# Shaping a nanobody against an Smr domain

A phenylalanine in a target loop sits among the side chains of the starting nanobody. The target is an Smr domain-containing protein from Bacillota, possibly just one domain of it. Every structure and verdict here comes from computation, not from an assay.

Target: MGGTGSVKEVNIKADMPTADAAIRRITYNLNNAKMLGTKVLKIIHGYGSSGTGGKIRIEARRYLGEQKRKGFIRDFIPGEDFSIFDAATRGAFQLCDDLRRDPDLDRHNNGITIVIF

Starting nanobody: QVQLVESGGGLVQAGGSLRLSCAASGRTFSILAMGWFRQAPGKEREFVAAIDSISGDTYYADSVKGRFTISRDNAKNTVYLQMNSLKPEDTAVYYCAAIALIPGSTRGLSKVYWGQGTQVTVSS

A model of the two together, with the target as the first chain:
Amino acid sequence: MGGTGSVKEVNIKADMPTADAAIRRITYNLNNAKMLGTKVLKIIHGYGSSGTGGKIRIEARRYLGEQKRKGFIRDFIPGEDFSIFDAATRGAFQLCDDLRRDPDLDRHNNGITIVIF
Amino acid sequence: QVQLVESGGGLVQAGGSLRLSCAASGRTFSILAMGWFRQAPGKEREFVAAIDSISGDTYYADSVKGRFTISRDNAKNTVYLQMNSLKPEDTAVYYCAAIALIPGSTRGLSKVYWGQGTQVTVSS
Repeated sequence: MGGTGSVKEVNIKADMPTADAAIRRITYNLNNAKMLGTKVLKIIHGYGSSGTGGKIRIEARRYLGEQKRKGFIRDFIPGEDFSIFDAATRGAFQLCDDLRRDPDLDRHNNGITIVIF
Repeated sequence: QVQLVESGGGLVQAGGSLRLSCAASGRTFSILAMGWFRQAPGKEREFVAAIDSISGDTYYADSVKGRFTISRDNAKNTVYLQMNSLKPEDTAVYYCAAIALIPGSTRGLSKVYWGQGTQVTVSS
């Protein structure tokens, strides 16, 4: 088995938060994941065609981009790119082998984002 | 909803060449990309090469760059892997894979379809 631990999962859209509240949930979960030695965190933010879920997705990915630039996270993979055909995904398998069996792999699921530490 | 059939595997001497074929049938219009993966005994299945169905862009694992070429025959819905300068380390079962849209999905979800595999054995 590659890396330690399974994929940690967090739902940041639960109870229909504001985008700001959802971002605070990401911050908490990123800090918690780092403290626990988590290698991969799956964020469930929704994709929303007309609702708060779409805004949460956009803001979450913008925020994760900032965290990557700061070096707080190594990378993130939009759910729609999370595929064996994606080089960043295949690289992540080395850190967390359980990603190979993740039910969202190869689904083009734009309601999630995979965070790599 | 997509079926993939590989052919062209076999036994070849080191330094030799083989050409693998993967014929796609079914809902081929839904295919987003096709590629080749391989699995040697006791190892995890690994990426070899892929071709994007829309752009035609190609991608290769570092271990095969310069030796393998992926291509597509649009008329036949067939993808090829030309393998040159073969090494014993290339010995594996080679699998064709296609990632395609799931029928009836309003979200545009996808899945990967696999062929049965074709054995490539490179003798020293």

Numbering runs sequentially along each chain, not by an antibody scheme. Changes are always in the binder, and each candidate is built from and compared with the current lead, initially the starting nanobody.

At the outset, binder Ala33, Phe37, Ala50, Ala97 and Ile99 surround target Phe85. Binder Phe37, Val112 and Trp114 meet target Ile84, and binder Phe47 rests against target Arg90 in a helix. The binder's CDR3 loop follows the target loop from Asp106 to Asn110.

## Candidate 1

Problem: What does Arg107Gln in CDR3 do?

Solution: It is predicted to weaken binding greatly. The binder's arginine lies against target Tyr47 and hydrogen-bonds to target Asn109 and Asn110. With the shorter, uncharged glutamine, no reliable complex emerges, suggesting that this version of the loop depends on those contacts.

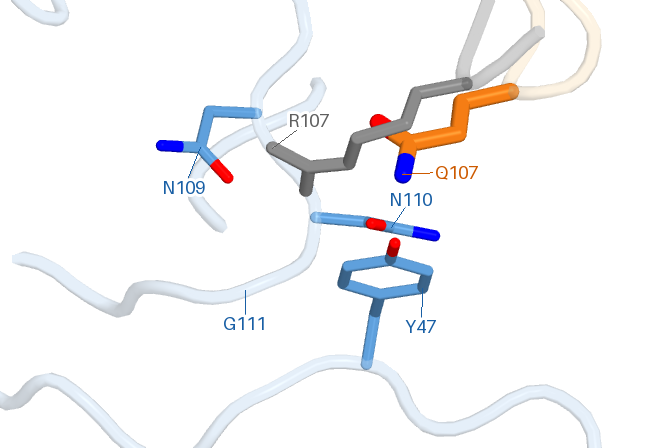
Arg107Gln overlaid on the lead's pose near target Tyr47, Asn109 and Asn110, with the old side chain gray, the new orange and the target blue. The close-ups each come from a single predicted structure, whose polar contacts are dashed; the text counts only contacts that most of the models share.

## Candidate 2

Problem: How does Val112Leu in CDR3 fare?

Solution: It comes out behind in the prediction. Both side chains meet target Ile84 and Asp106, but neighboring binder Lys111 loses its backbone hydrogen bond to Asp106. The larger leucine may nudge the loop, though that lost bond need not be the cause.

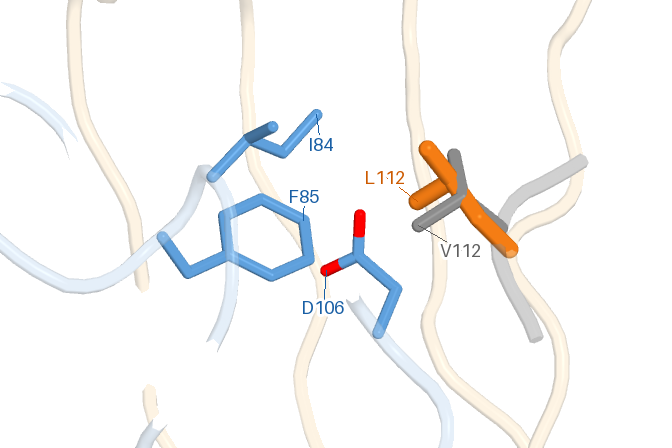
Val112Leu beside target Ile84, Phe85 and Asp106.

## Candidate 3

Problem: What follows from Ala50Gly in CDR2 with Ile99Leu, Ser110Gly and Lys111Pro in CDR3?

Solution: The predicted effect is strongly negative, with no dependable binding arrangement. In the lead, Ala50 and Ile99 contact target Phe85, while Ser110 and Lys111 hydrogen-bond to the target loop. Glycine removes side chains and proline removes a backbone hydrogen-bond donor, so several explanations compete.

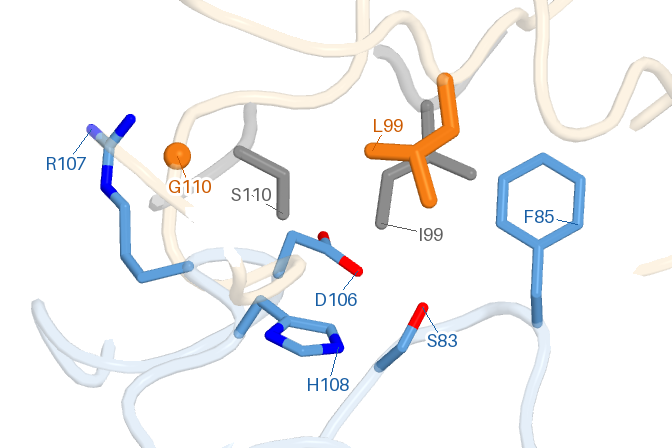
Ile99Leu and Ser110Gly overlaid near target Phe85, Asp106 and Arg107.

## Candidate 4

Problem: How do Ile99Thr, Arg107Tyr, Ser110His and Lys111Ile perform together in CDR3?

Solution: This candidate is predicted to bind much more weakly, and its placement is uncertain. Threonine offers target Phe85 less nonpolar surface, while rings replace the side chains that hydrogen-bond to target Asp106, Asn109 and Asn110. Any of these could contribute.

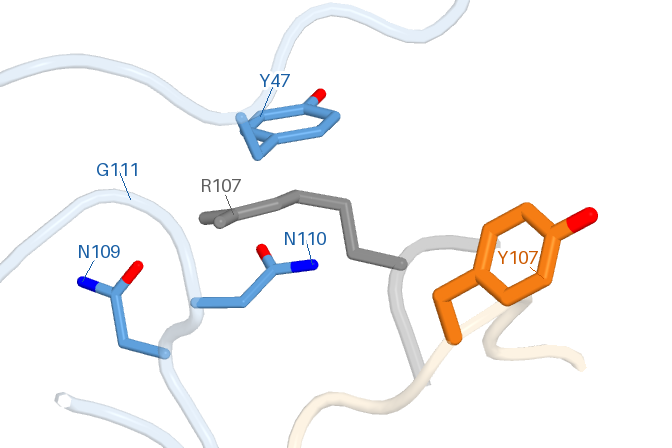
Arg107Tyr overlaid near target Tyr47, Asn109 and Asn110.

## Candidate 5

Problem: What happens with Phe29Ser in CDR1 plus Leu101Arg, Ser105Asp and Lys111Tyr in CDR3?

Solution: The set is predicted to be highly deleterious, yielding no trustworthy complex. Of the replaced residues, only Lys111 has a steady target contact, through its backbone to Asp106. The contacts explain little, though the binder's own loop shapes may be disturbed.

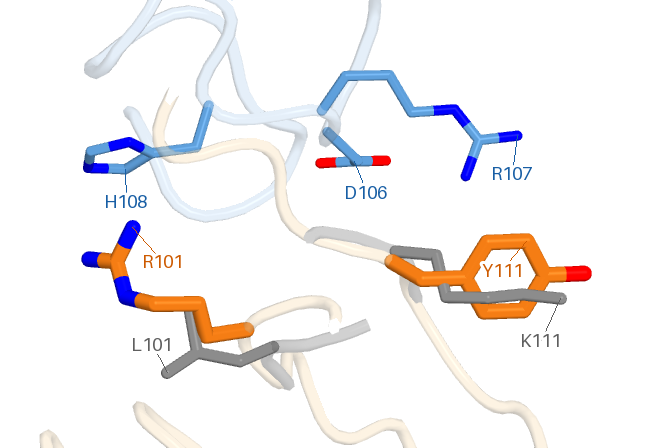
Lys111Tyr and Leu101Arg overlaid near target Asp106, Arg107 and His108.

## Candidate 6

Problem: What is the effect of Ser110Thr in CDR3?

Solution: It is predicted to strengthen binding, and this becomes the current lead. Threonine keeps serine's hydrogen bonds to target Asp106 and Arg107 and also nestles against target His108. Its extra methyl group probably supplies that contact while the hydroxyl keeps its job. The gain comes despite losing binder Lys111's backbone bond to Asp106.

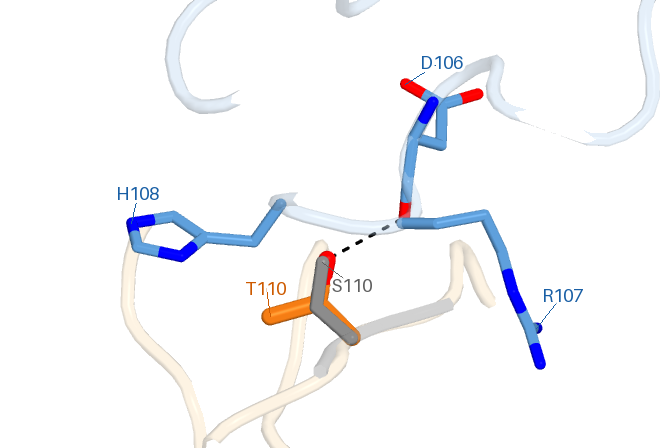
Ser110Thr with target Asp106, Arg107 and His108.

## Candidate 7

Problem: What comes of Met34Phe in CDR1 with Thr110Gln, Lys111Glu and Val112Ile in CDR3?

Solution: The candidate falls far behind in the prediction and finds no convincing placement. Glutamine may be too long to reproduce threonine's bond to the target backbone, and glutamate brings negative charge near target Asp106. The changes near target Ile84 and Phe85 could also matter.

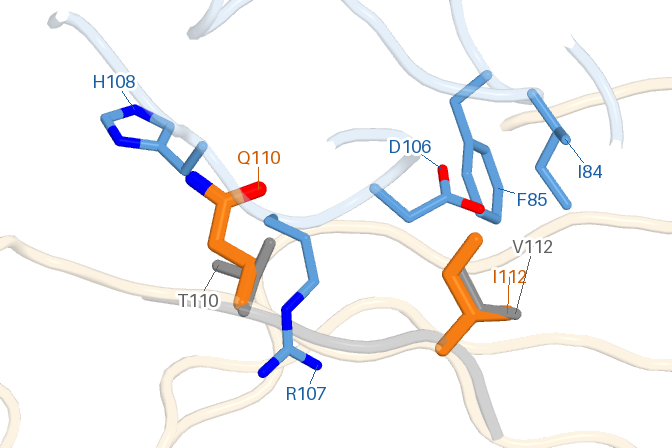
Thr110Gln and Val112Ile overlaid near target Ile84, Asp106 and His108.

## Candidate 8

Problem: How does Ala33Tyr in CDR1 combine with Ile102Leu, Arg107Lys and Thr110Ser in CDR3?

Solution: Binding is predicted to be much weaker. Tyr33 still meets target Phe85, and Leu102 remains peripheral. However, Lys107 only grazes target Tyr47 and misses both asparagines, so positive charge alone seems not to replace arginine. Ser110 hydrogen-bonds to target His108 but no longer packs against it. Binder Leu109 gains contact with target Asn109, evidently without compensating.

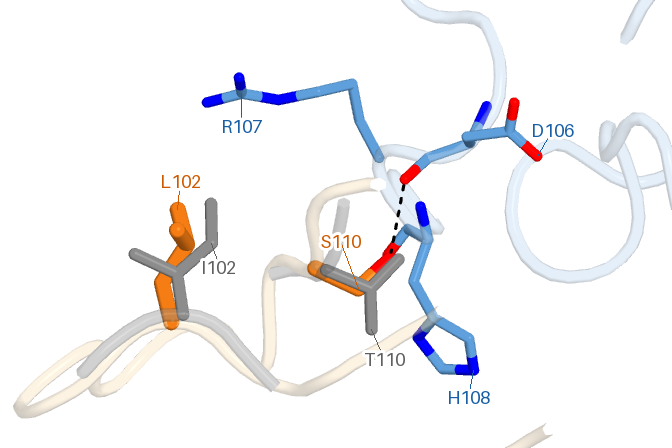
Thr110Ser and Ile102Leu near target Asp106, Arg107 and His108.

## Candidate 9

Problem: What does Lys111Asn in CDR3 do alone?

Solution: Its predicted effect is sharply negative. Lysine only brushes target Asp106 and Arg107, and asparagine makes no lasting contact. Neighboring binder Thr110 loses a backbone hydrogen bond to target Arg107, hinting at an indirect effect on this loop's positioning.

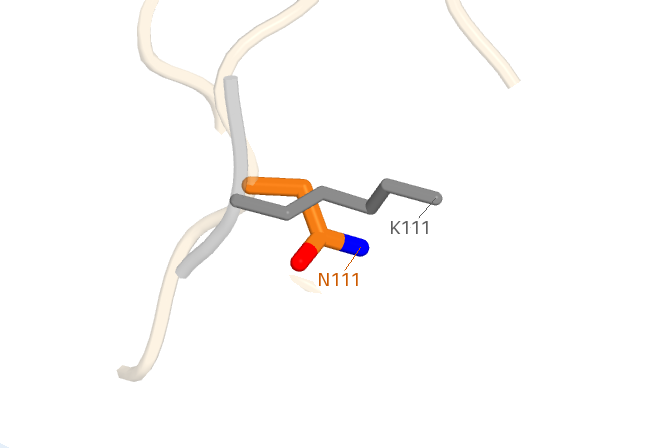
Lys111Asn, with the old binder laid onto the new pose.

## Candidate 10

Problem: How does Gly108Leu in CDR3 compare?

Solution: It is predicted to be about neutral, and the lead stays unchanged. Both residues merely skim target His108. The position seems to have room for leucine but offers it no useful surface.

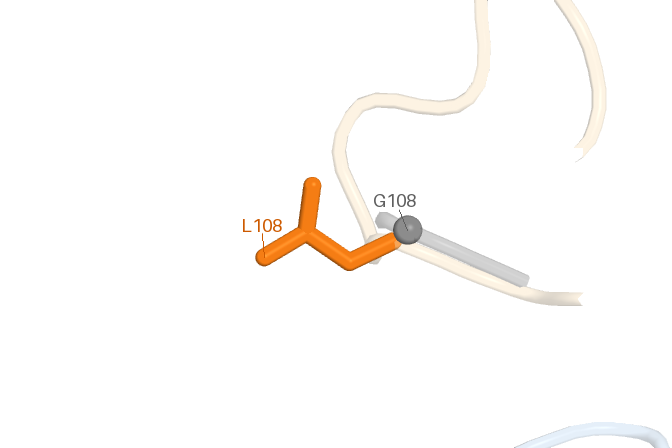
Gly108Leu, with no target residue close enough to draw.

## Candidate 11

Problem: What results from Ala98Trp, Ile99Thr, Gly108Tyr and Thr110Tyr in CDR3?

Solution: Together they are predicted to weaken binding severely, leaving the complex unresolved. Tryptophan adds bulk at the edge of the contact with target Phe85, while Thr99 offers that ring less grease. Tyrosine also replaces the compact threonine bonded to target Asp106. Crowding is plausible, but no change is isolated.

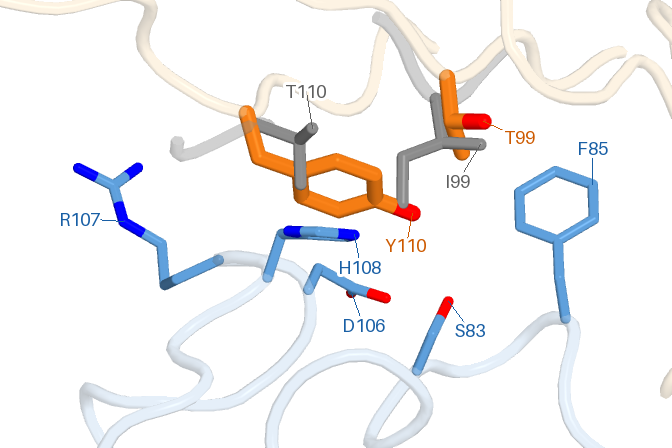
Thr110Tyr and Ile99Thr overlaid near target Phe85, Asp106 and His108.

## Candidate 12

Problem: How do Ala33Ile and Gly35Tyr in CDR1 fare with Ala98Leu and Arg107Ala in CDR3?

Solution: They come out far behind in the prediction, without a credible pose. Small binder residues bordering target Phe85 all grow, possibly taking space its ring needs. Alanine at 107 also lacks the polar group that bonds to target Asn109 and Asn110.

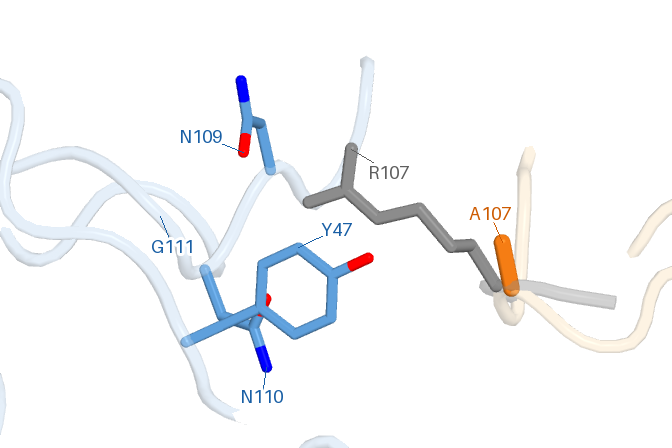
Arg107Ala overlaid near target Tyr47, Asn109 and Asn110.

## Candidate 13

Problem: What about Met34Ile in CDR1 with Ile102Thr, Arg107Lys and Leu109Val in CDR3?

Solution: This nanobody is predicted to bind far more weakly, and it sits differently on the target. Ile34 stays marginally near target Phe85, but the altered CDR3 residues make no consistent contact. Losing arginine's links to target Tyr47, Asn109 and Asn110 may help release the loop.

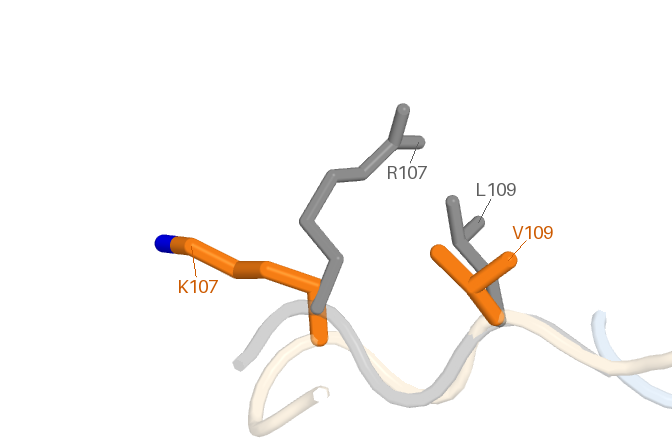
Arg107Lys and Leu109Val, with the old binder laid onto the new pose.

## Candidate 14

Problem: What is the combined effect of Ala33Lys in CDR1, Asp57Arg in CDR2, and Ile99Leu and Arg107Gln in CDR3?

Solution: It is predicted to be beneficial, making this the current lead. Lys33 contacts target Phe85, perhaps through its hydrocarbon stem, and Leu99 keeps the contacts with target Phe85 and Asp106. Position 57 stays off the interface. Gln107 only brushes target Tyr47 and lacks arginine's hydrogen bonds, so the contacts do not explain the gain. A change predicted to be costly alone is tolerated in this company.

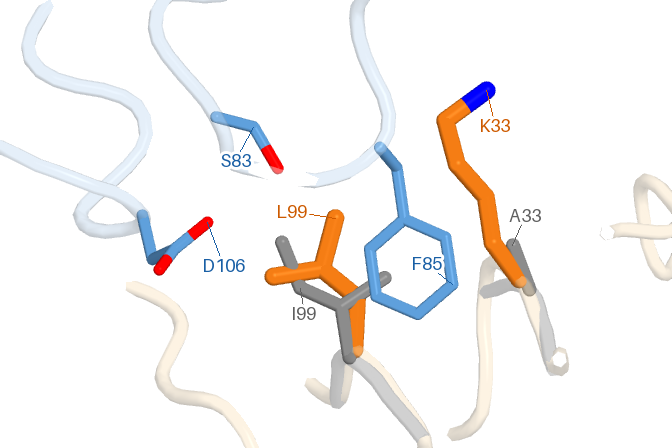
Ile99Leu and Ala33Lys near target Ser83, Phe85 and Asp106.

## Candidate 15

Problem: What follows from Gly35Phe in CDR1 with Ala98Met, Leu99Met and Leu109Gln in CDR3?

Solution: The predicted effect is heavily negative, and no clear complex forms. Gly35 and Ala98 lie just at the edge of target Phe85, so enlarging them may obstruct it or distort the binder. The replacement of both leucines prevents a firm assignment.

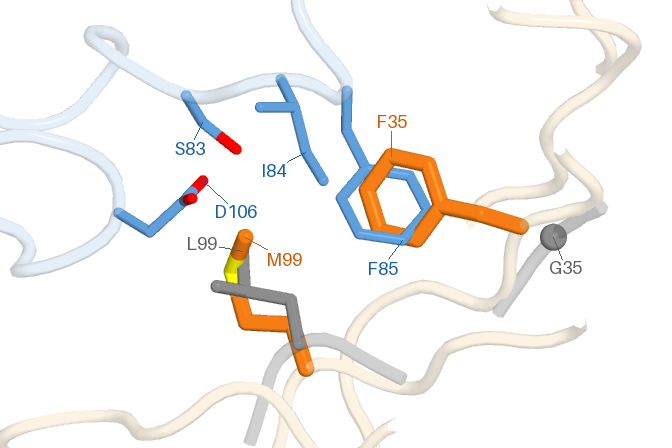
Leu99Met and Gly35Phe overlaid near target Ile84, Phe85 and Asp106.

## Candidate 16

Problem: How does Thr58Leu in CDR2 perform with Thr106Ser, Lys111Asn and Val112Leu in CDR3?

Solution: The candidate is predicted to bind more tightly and becomes the current lead. Leu58 stays off the target, Ser106 grazes target Tyr47, and positions 111 and 112 keep similar contacts. The new bonds arise elsewhere: binder Gln107 now hydrogen-bonds to target Asn109 and Asn110, and binder Gly108's backbone to target His108. The loop may be better seated, although Lys111Asn and Val112Leu each fell behind alone in earlier leads.

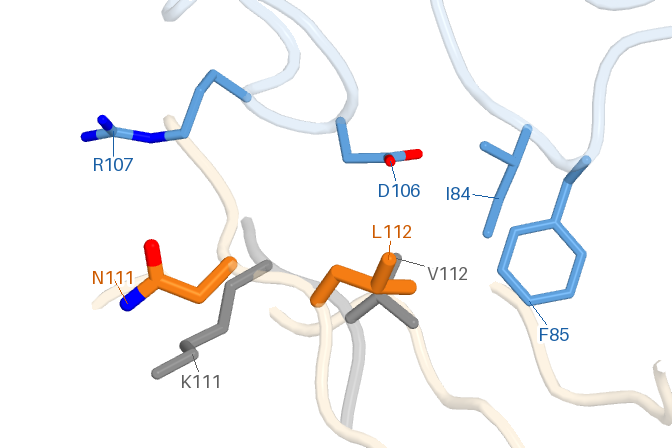
Val112Leu and Lys111Asn near target Ile84, Asp106 and Arg107.

## Candidate 17

Problem: What do Gln107Ser, Leu109Glu, Thr110Ser and Leu112Val do in CDR3?

Solution: They are predicted to weaken binding. Ser107 appears too short to reach the target asparagines, Glu109 gives up contact with target Asn109, and binder Ser110 and Gly108 lose their hold on target His108. Val112 still meets target Ile84 and Asp106. Framework Glu44 gains a salt bridge to target Arg100 but also approaches the like-charged target Asp97.

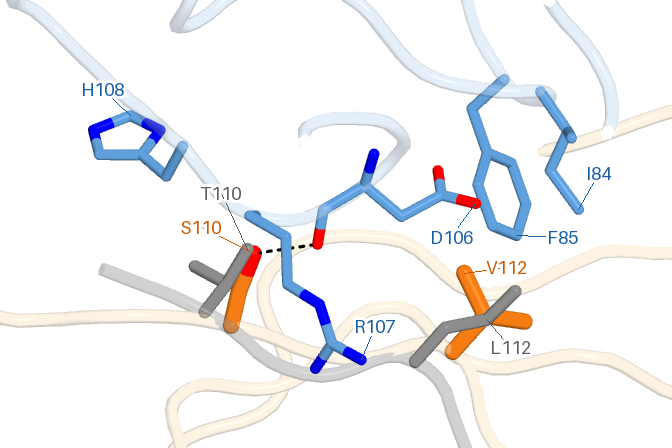
Thr110Ser and Leu112Val near target Ile84, Asp106 and His108.

## Candidate 18

Problem: How does Leu32Ser in CDR1 fare with Ile102Val, Ser106Lys and Thr110Tyr in CDR3?

Solution: It comes out far behind in the prediction. The first three changes affect only marginal contacts. Tyr110 keeps its backbone bonds to target Arg107 and rests on target His108, but loses threonine's side-chain bonds to the target backbone. Binder Gln107 also lets go of target Tyr47, Asn109 and Asn110. New contacts from binder Ala97 and Leu112 to target Phe85 apparently cannot offset this.

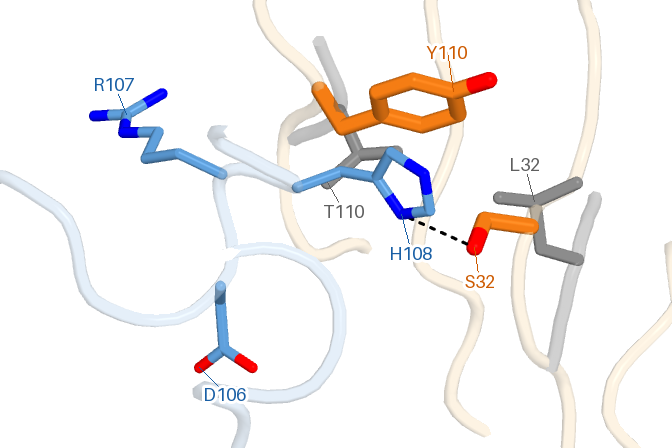
Thr110Tyr and Leu32Ser near target Asp106, Arg107 and His108.

## What this target wants

The best design is candidate 16, which also carries the changes from candidates 6 and 14. It is predicted to bind far more tightly than the start, with a confidently modelled interface.

Final nanobody: QVQLVESGGGLVQAGGSLRLSCAASGRTFSILKMGWFRQAPGKEREFVAAIDSISGRLYYADSVKGRFTISRDNAKNTVYLQMNSLKPEDTAVYYCAALALIPGSSQGLTNLYWGQGTQVTVSS

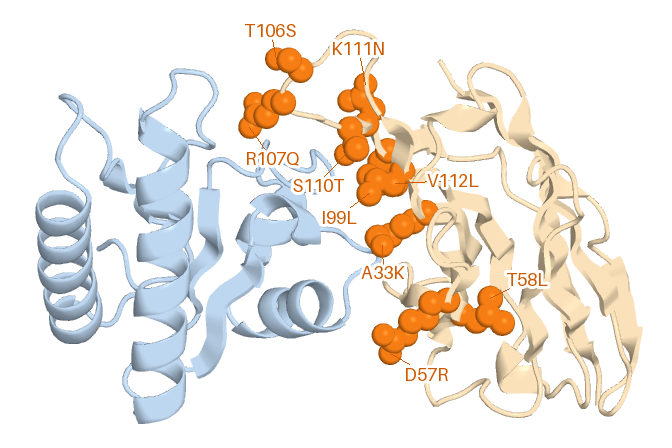
The final complex, with the target pale blue, the binder pale orange and side chains that differ from the start as orange spheres.

The predictions favor a largely nonpolar cradle for target Ile84 and Phe85, formed by binder Phe37, Ala50, Leu99, Leu112, Trp114 and probably the stem of Lys33. Binder Phe47 covers target Arg90.

Along the target's polar loop, they favor threonine at binder position 110, whose hydroxyl bonds to the backbone while its methyl likely meets His108. This is the only predicted gain traced to a single change. Position 107 suits a long hydrogen-bonding side chain reaching target Tyr47, Asn109 and Asn110: arginine initially, or glutamine with suitable accompanying changes. Binder Gly108 and Leu109 add contacts along the same loop.

The predictions discourage bulk at binder positions 35, 98 and 110, and lysine or short side chains at 107, although that evidence comes from combined changes. They also caution against judging positions 107, 111 and 112 in isolation, since the same change can appear in both a weaker and a stronger predicted binder.